A phenylalanine lies exposed on a helix of the target, a HEAT repeat-containing protein from Desulfofustis, in a site that mixes greasy side chains with glutamates. The binder is a 119-residue nanobody. All structures and binding effects here are computed estimates that only experiments could confirm.

Target sequence: MDDELLQVIKDFLNMGHVDNIVAMFHRGACPFGWTGAILDDERLTVRLGVAVVFEELQRRRAERMGSAISSLMPLLASEHAYLRGDAITVLGFIATPEALELIRAQADDPHPLVREIVADILTEQPDRGEQSGS

Starting binder: QVQLVESGGGLVQAGGSLRLSCTASGRDVSDYDYAWFRQAPGKEREFLATVRRSFGAKYYMDSVKGRFTISRDKGKNTVYLQMDSLKPEDTAVYYCTAIDYLNYEPKYWGQGTQVTVSS

Structure prediction before any mutation:
Amino acid sequence: MDDELLQVIKDFLNMGHVDNIVAMFHRGACPFGWTGAILDDERLTVRLGVAVVFEELQRRRAERMGSAISSLMPLLASEHAYLRGDAITVLGFIATPEALELIRAQADDPHPLVREIVADILTEQPDRGEQSGS
Amino acid sequence: QVQLVESGGGLVQAGGSLRLSCTASGRDVSDYDYAWFRQAPGKEREFLATVRRSFGAKYYMDSVKGRFTISRDKGKNTVYLQMDSLKPEDTAVYYCTAIDYLNYEPKYWGQGTQVTVSS
């Protein structure tokens, strides 16, 4: 991973230049496998920026978003509830069957705000997997 | 096109709690992020917390993390700010805002509600 490029991406998100980062993912200039490293930042605007980027990629129906999943998995075990919640949010925008299974696995998170995020994501998903009533 | 009405402000002693409400009405209210800002006397407006339009993801400034909780009720188009362990430094006018998610800019503001924390 190019540490200088990673820092530039984080700095752009911190400045609100989300469109630049969306374009980088779309063109393959930023590998999706970097997502977890980008998200793991103490700065709120960087983490918010990652969520906005993935929401926009979902809206544009970007391909290969699922390749970000492996980089997010360590964050699901973070001691910080906010980081677990932020990783779950990004998985919600990825919305592949694998991402949704990982989200469902977090339904019993010890932190109530994380459980709320899981519930909200599963309620907001279109009919792509399980139906209500199971 | 979005109108925001805040309520729940008032006078409270240090260590106390208040819950602010912000009801959104108008066109496309579900398409915005919602946030709370505050402005203390003689200071610039300060961002506190936001709740995202999708999935209810929440983001807090360090100055309020652990003491304030933002939430929303999608069925009522209402955003809340639960404020616990209040300090005199929290005295301010609190504003609800609707934010265009892509550019992080407040687009609509409420009129504000006064919170006063006495020592």

Numbering runs sequentially along each chain and follows no antibody scheme. That phenylalanine is the target's Phe93, and the binder's CDR2 loop covers it while also reaching Glu55 and Leu48. CDR3 lies against the target's Leu48 and Val52.

## Positions 53 and 55

With arginine 53 to tyrosine and phenylalanine 55 to lysine, the binder is predicted to bind the target far less readily. The binder's Arg53 forms a salt bridge with the target's Glu55, while its Phe55 rests on Gly92, Phe93, Ile121 and Glu124. The variant has no reliable docked position. Losing the charge pair and putting a charge on a greasy patch could each contribute.

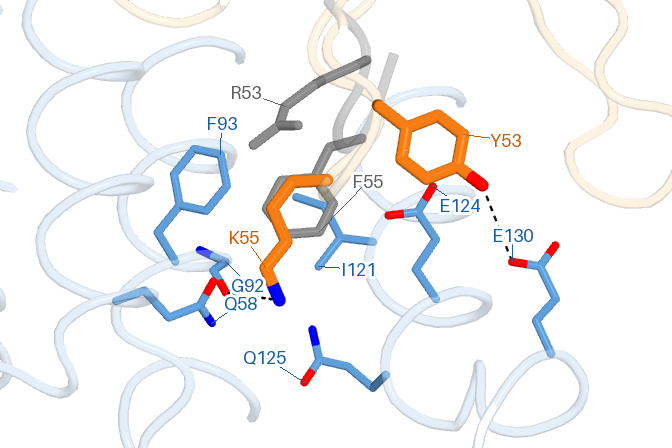
Phenylalanine 55 to lysine and arginine 53 to tyrosine near the target's Phe93, Ile121 and Glu124, with old side chains gray, new ones orange and target residues blue. These views use one predicted model apiece and draw its polar contacts as dashes; the text counts only contacts that most of the models share.

## Position 55

When you put phenylalanine 55 to tyrosine into the binder, predicted affinity falls. Tyrosine keeps the ring's packing partners, adds the target's Asp120, and hydrogen bonds to Gln125 and the Gly92 backbone. The backbone hydrogen bond to Glu124 disappears. Perhaps the new bonds do not repay the cost of stripping water from a hydroxyl.

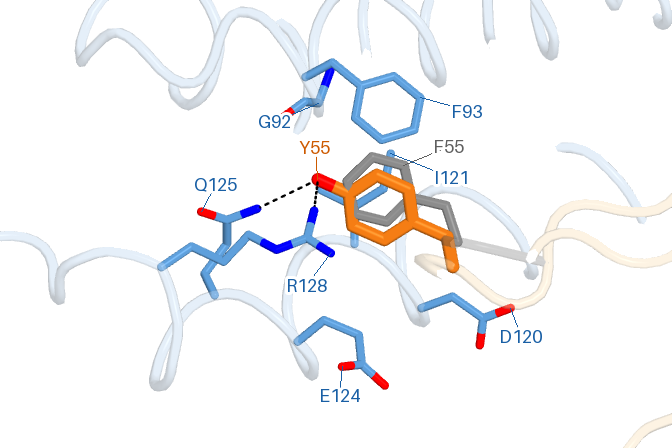
Phenylalanine 55 to tyrosine beside the target's Gly92, Phe93, Asp120 and Gln125.

## Positions 55 and 59

When it comes to phenylalanine 55 to methionine with tyrosine 59 to asparagine, modelled binding gets much worse. The binder's Tyr59 normally lies on the target's Leu44 and Leu48, so this variant removes aromatic rings from separate hydrophobic patches. No dependable complex emerges, and we cannot divide the blame.

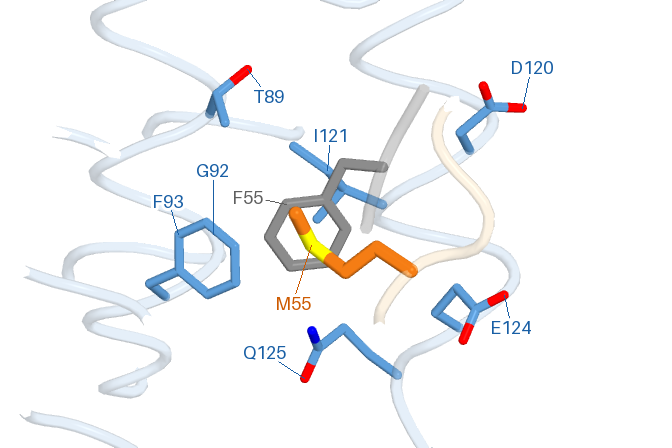
Phenylalanine 55 to methionine near the target's Gly92, Phe93 and Ile121.

## Position 57

Alanine 57 to threonine gives a likely better binder than the running best, and the edit is carried forward. Both side chains, in CDR2, only graze the target's Thr89, so the contacts do not explain the gain.

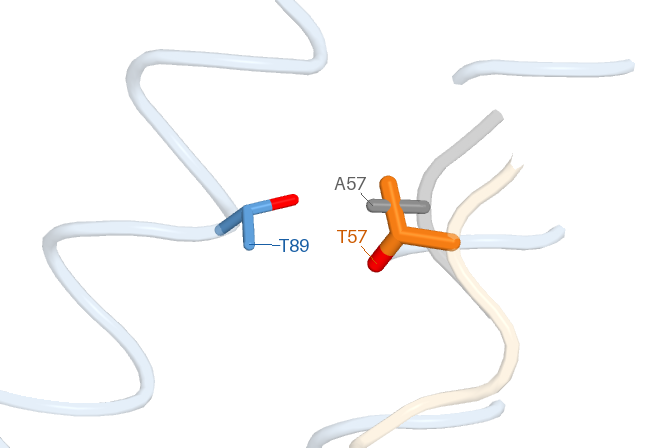
Alanine 57 to threonine next to the target's Thr89.

## Position 104

For tyrosine 104 to tryptophan, the computed consequence for complex formation is a gain, and this edit also stays. The CDR3 tyrosine touches the target's Gly16, Val18, Leu48, Gly49 and Val52, and hydrogen bonds to the Gly49 backbone. Tryptophan keeps only Leu48 as a steady partner. Its broader ring may cover that leucine better, though the contacts alone would not suggest an improvement.

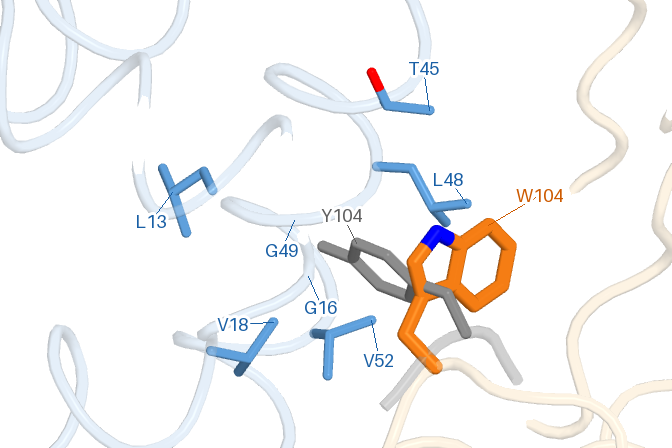
Tyrosine 104 to tryptophan among the target's Gly16, Val18, Leu48 and Val52.

## Position 59

The predicted grip of the tyrosine 59 to methionine variant loosens sharply. Tyrosine's packing on the target's Leu44 and Leu48 gives way to a complex that cannot be modelled with confidence. Methionine is hydrophobic too, so this surface probably needs the flat, rigid shape of a ring.

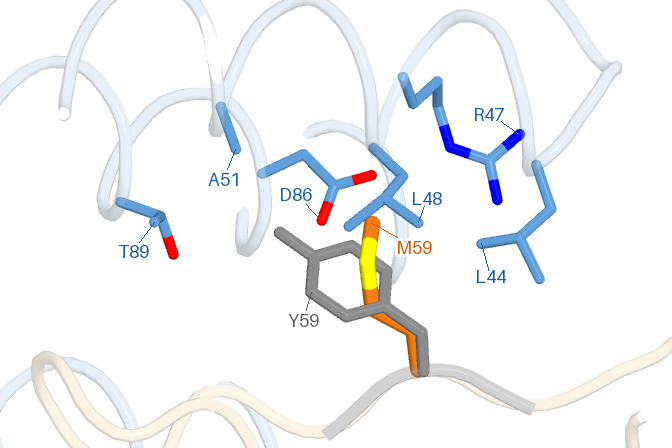
Tyrosine 59 to methionine by the target's Leu44 and Leu48.

## Position 101

With tyrosine 101 to lysine, the binder is expected to bind less readily. This CDR3 tyrosine leans on the target's Val52 and Glu55 and hydrogen bonds to Glu56. Lysine trades all that for a salt bridge with Glu55. An exposed charge pair competes with water and may be worth less than the packing it replaces.

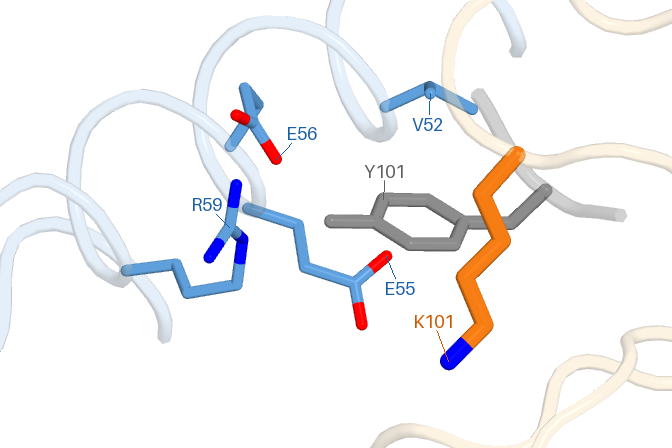
Tyrosine 101 to lysine near the target's Val52, Glu55 and Glu56.

## Positions 54 and 55

Put serine 54 to isoleucine and phenylalanine 55 to glycine into the binder, and predicted affinity drops steeply. The binder's Ser54 hydrogen bonds to the target's Glu55 and touches Phe93. Isoleucine's side chain cannot make that bond, and glycine leaves nothing to cover Phe93 and Ile121. Either could help explain why the variant finds no settled placement.

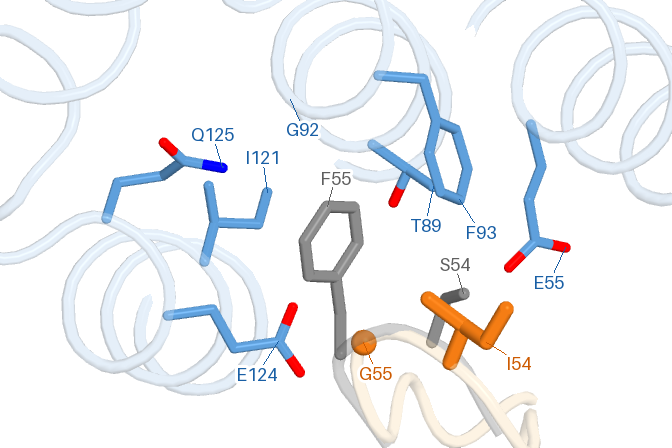
Phenylalanine 55 to glycine and serine 54 to isoleucine near the target's Glu55, Phe93 and Ile121.

## Position 55 in a new background

Now, with phenylalanine 55 to tyrosine in a binder carrying Thr57 and Trp104, modelled binding gets worse. This time tyrosine keeps the ring's packing and the backbone hydrogen bond to the target's Glu124, while adding a bond to the Gly92 backbone. Losing the Glu124 bond therefore cannot explain both tyrosine results. The hydroxyl itself seems a poor fit.

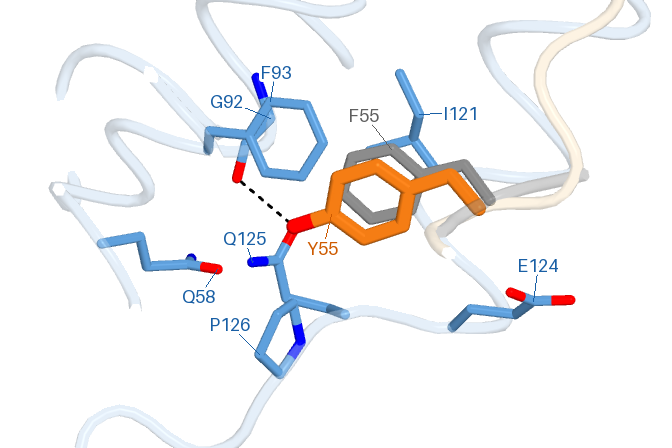
Phenylalanine 55 to tyrosine beside the target's Gly92, Phe93, Ile121 and Glu124.

## Leucine at position 55

Phenylalanine 55 to leucine makes a likely far poorer binder than the running best. The ring's contacts around the target's Gly92, Phe93 and Ile121 are lost to an uncertain docking. Because this edit comes alone, it suggests that greasiness is insufficient here and that the ring's reach and flat face matter.

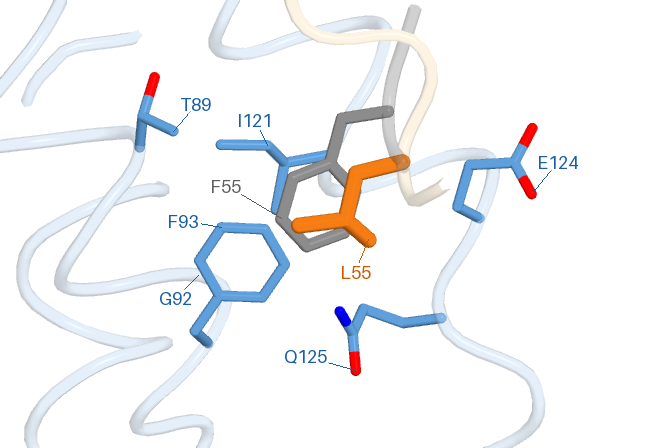
Phenylalanine 55 to leucine near the target's Gly92, Phe93 and Ile121.

## Aspartate at position 59

For tyrosine 59 to aspartate, the computed effect on complex formation is a large loss. A short, charged side chain replaces the ring on the target's Leu44 and Leu48, and no trustworthy arrangement results. The charge may hurt, but neutral methionine also fares badly, so the missing ring is the simpler explanation.

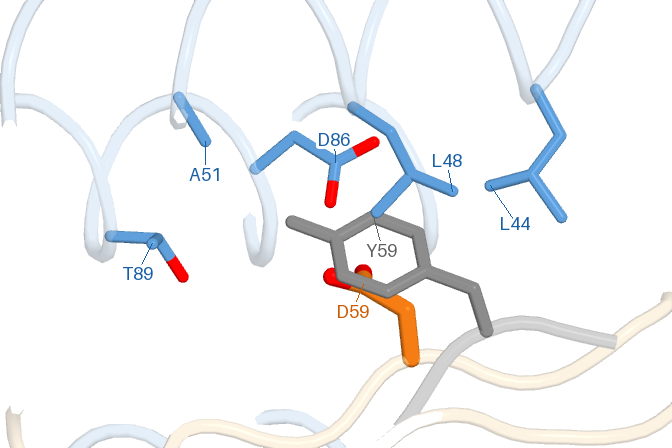
Tyrosine 59 to aspartate near the target's Leu44, Leu48 and Asp86.

## Position 50

The modelled grip of the threonine 50 to serine variant loosens. Threonine, in CDR2, just brushes the target's Leu48, whereas serine makes no lasting contact. The missing methyl group may help seal the packing around that leucine or support the loop.

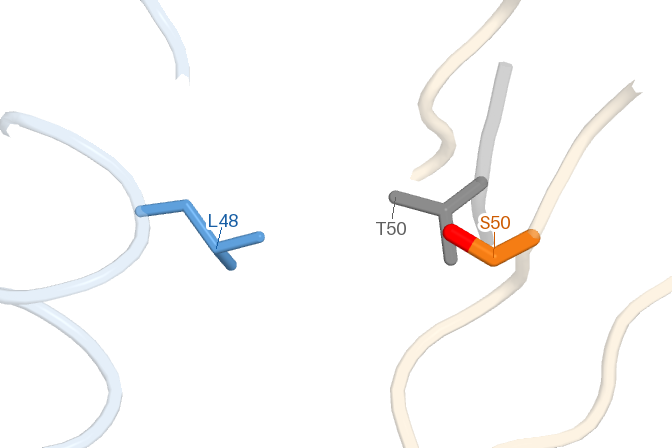
Threonine 50 to serine next to the target's Leu48.

## Positions 52 and 57

Carrying arginine 52 to glycine and threonine 57 to arginine, the binder is predicted to bind far less readily. The binder's Arg52 lies along the target's Leu48 and forms a salt bridge with Glu55, and glycine does neither. The new Arg57 pairs with Glu55 and packs against Thr89 and Phe93.

Elsewhere, the binder's Ser54 gains a backbone hydrogen bond to Glu55, but Tyr101 stops packing on that glutamate. Like charges also approach, with the binder's Asp33 near Glu55 and its Arg53 near the target's Arg59. Supplying the salt bridge from another position apparently cannot offset these changes, although neither edit is isolated.

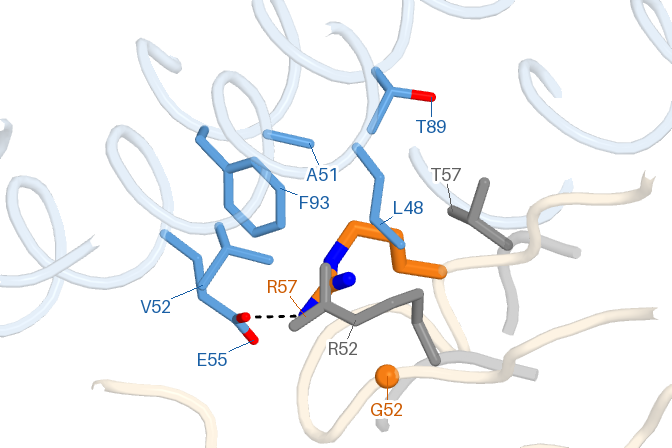
Threonine 57 to arginine and arginine 52 to glycine around the target's Leu48, Glu55, Thr89 and Phe93.

## Positions 53 and 54

When you put arginine 53 to lysine and serine 54 to arginine into the binder, predicted affinity rises greatly, and both edits are kept. Lys53 gives up the salt bridge with the target's Glu55 and has no steady partner. Arg54 still touches Phe93 but hydrogen bonds to Gln58 in place of Glu55.

The wider interface shifts too. The binder's Thr57 now hydrogen bonds to Thr89, and its framework residues Phe47 and Met61 settle against Leu44. Meanwhile, its Phe55 loses the backbone bond to Glu124, and Tyr101 lets go of Glu55 and Glu56. The gain may reflect better overall seating, and this variant cannot assign it to either edit.

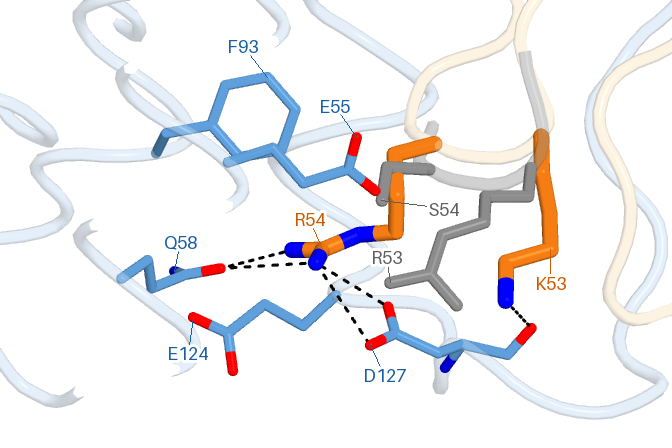
Serine 54 to arginine and arginine 53 to lysine near the target's Glu55, Gln58 and Phe93.

## Position 54

As for arginine 54 to threonine, computed binding gets worse. Threonine still touches the target's Phe93 but, like the original serine, hydrogen bonds to Glu55 instead of Gln58. The binder's Phe55 regains its backbone bond to Glu124, while Thr57 loses its bond to Thr89. Since Lys53 is unchanged, Arg54 appears to contribute in its own right, perhaps through its longer reach.

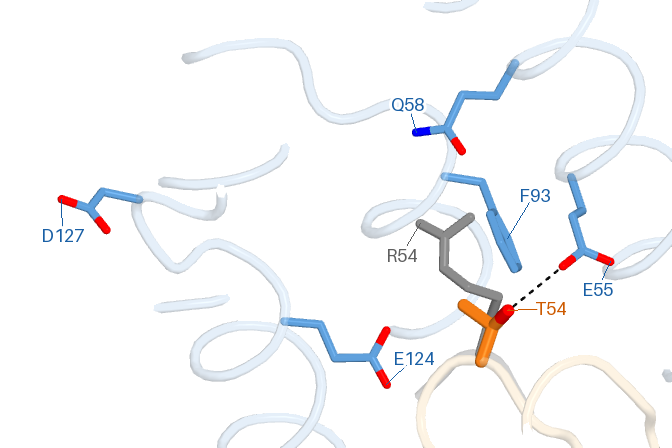
Arginine 54 to threonine near the target's Glu55, Gln58 and Phe93.

## The resulting design

The overall best carries arginine 53 to lysine, serine 54 to arginine, alanine 57 to threonine and tyrosine 104 to tryptophan. It is predicted to bind far better than the starting design, with a confidently modelled interface.

Final binder: QVQLVESGGGLVQAGGSLRLSCTASGRDVSDYDYAWFRQAPGKEREFLATVRKRFGTKYYMDSVKGRFTISRDKGKNTVYLQMDSLKPEDTAVYYCTAIDYLNWEPKYWGQGTQVTVSS

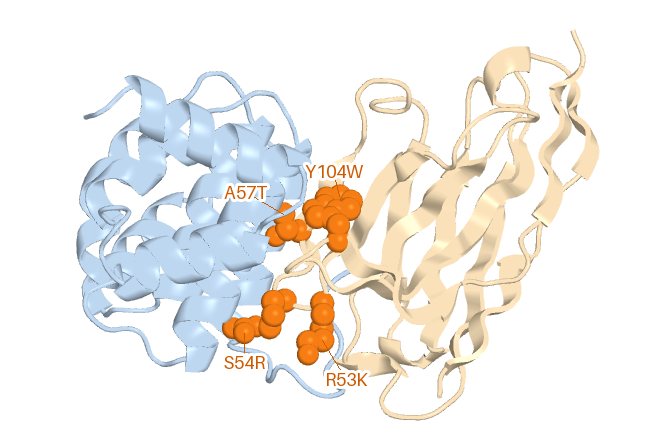
The whole final complex, with the target pale blue, the binder pale orange and side chains that differ from the start as orange spheres.

## What this target wants

The predictions favor aromatic rings on the target's hydrophobic patches. Keep the binder's Phe55 over Gly92, Phe93 and Ile121, its Tyr59 on Leu44 and Leu48, and its Tyr101 on Leu48 and Val52. Tryptophan is preferred at 104, where it finally rests on Gly16, Thr45 and Leu48. Beside these, the binder's Leu102 packs on Val52 and makes backbone hydrogen bonds with Val18 and Asp19, though it is never varied.

Around that core, they favor a long polar arginine at 54 reaching the target's Gln58, and threonines at 50 and 57. Arg52 looks worth keeping for its contacts with Leu48 and Glu55, while the salt bridge from position 53 appears dispensable.

They disfavor non-aromatic side chains at 55 or 59, an added hydroxyl at 55, and lysine at 101. Above all, avoid giving up well-fitted packing for an extra salt bridge.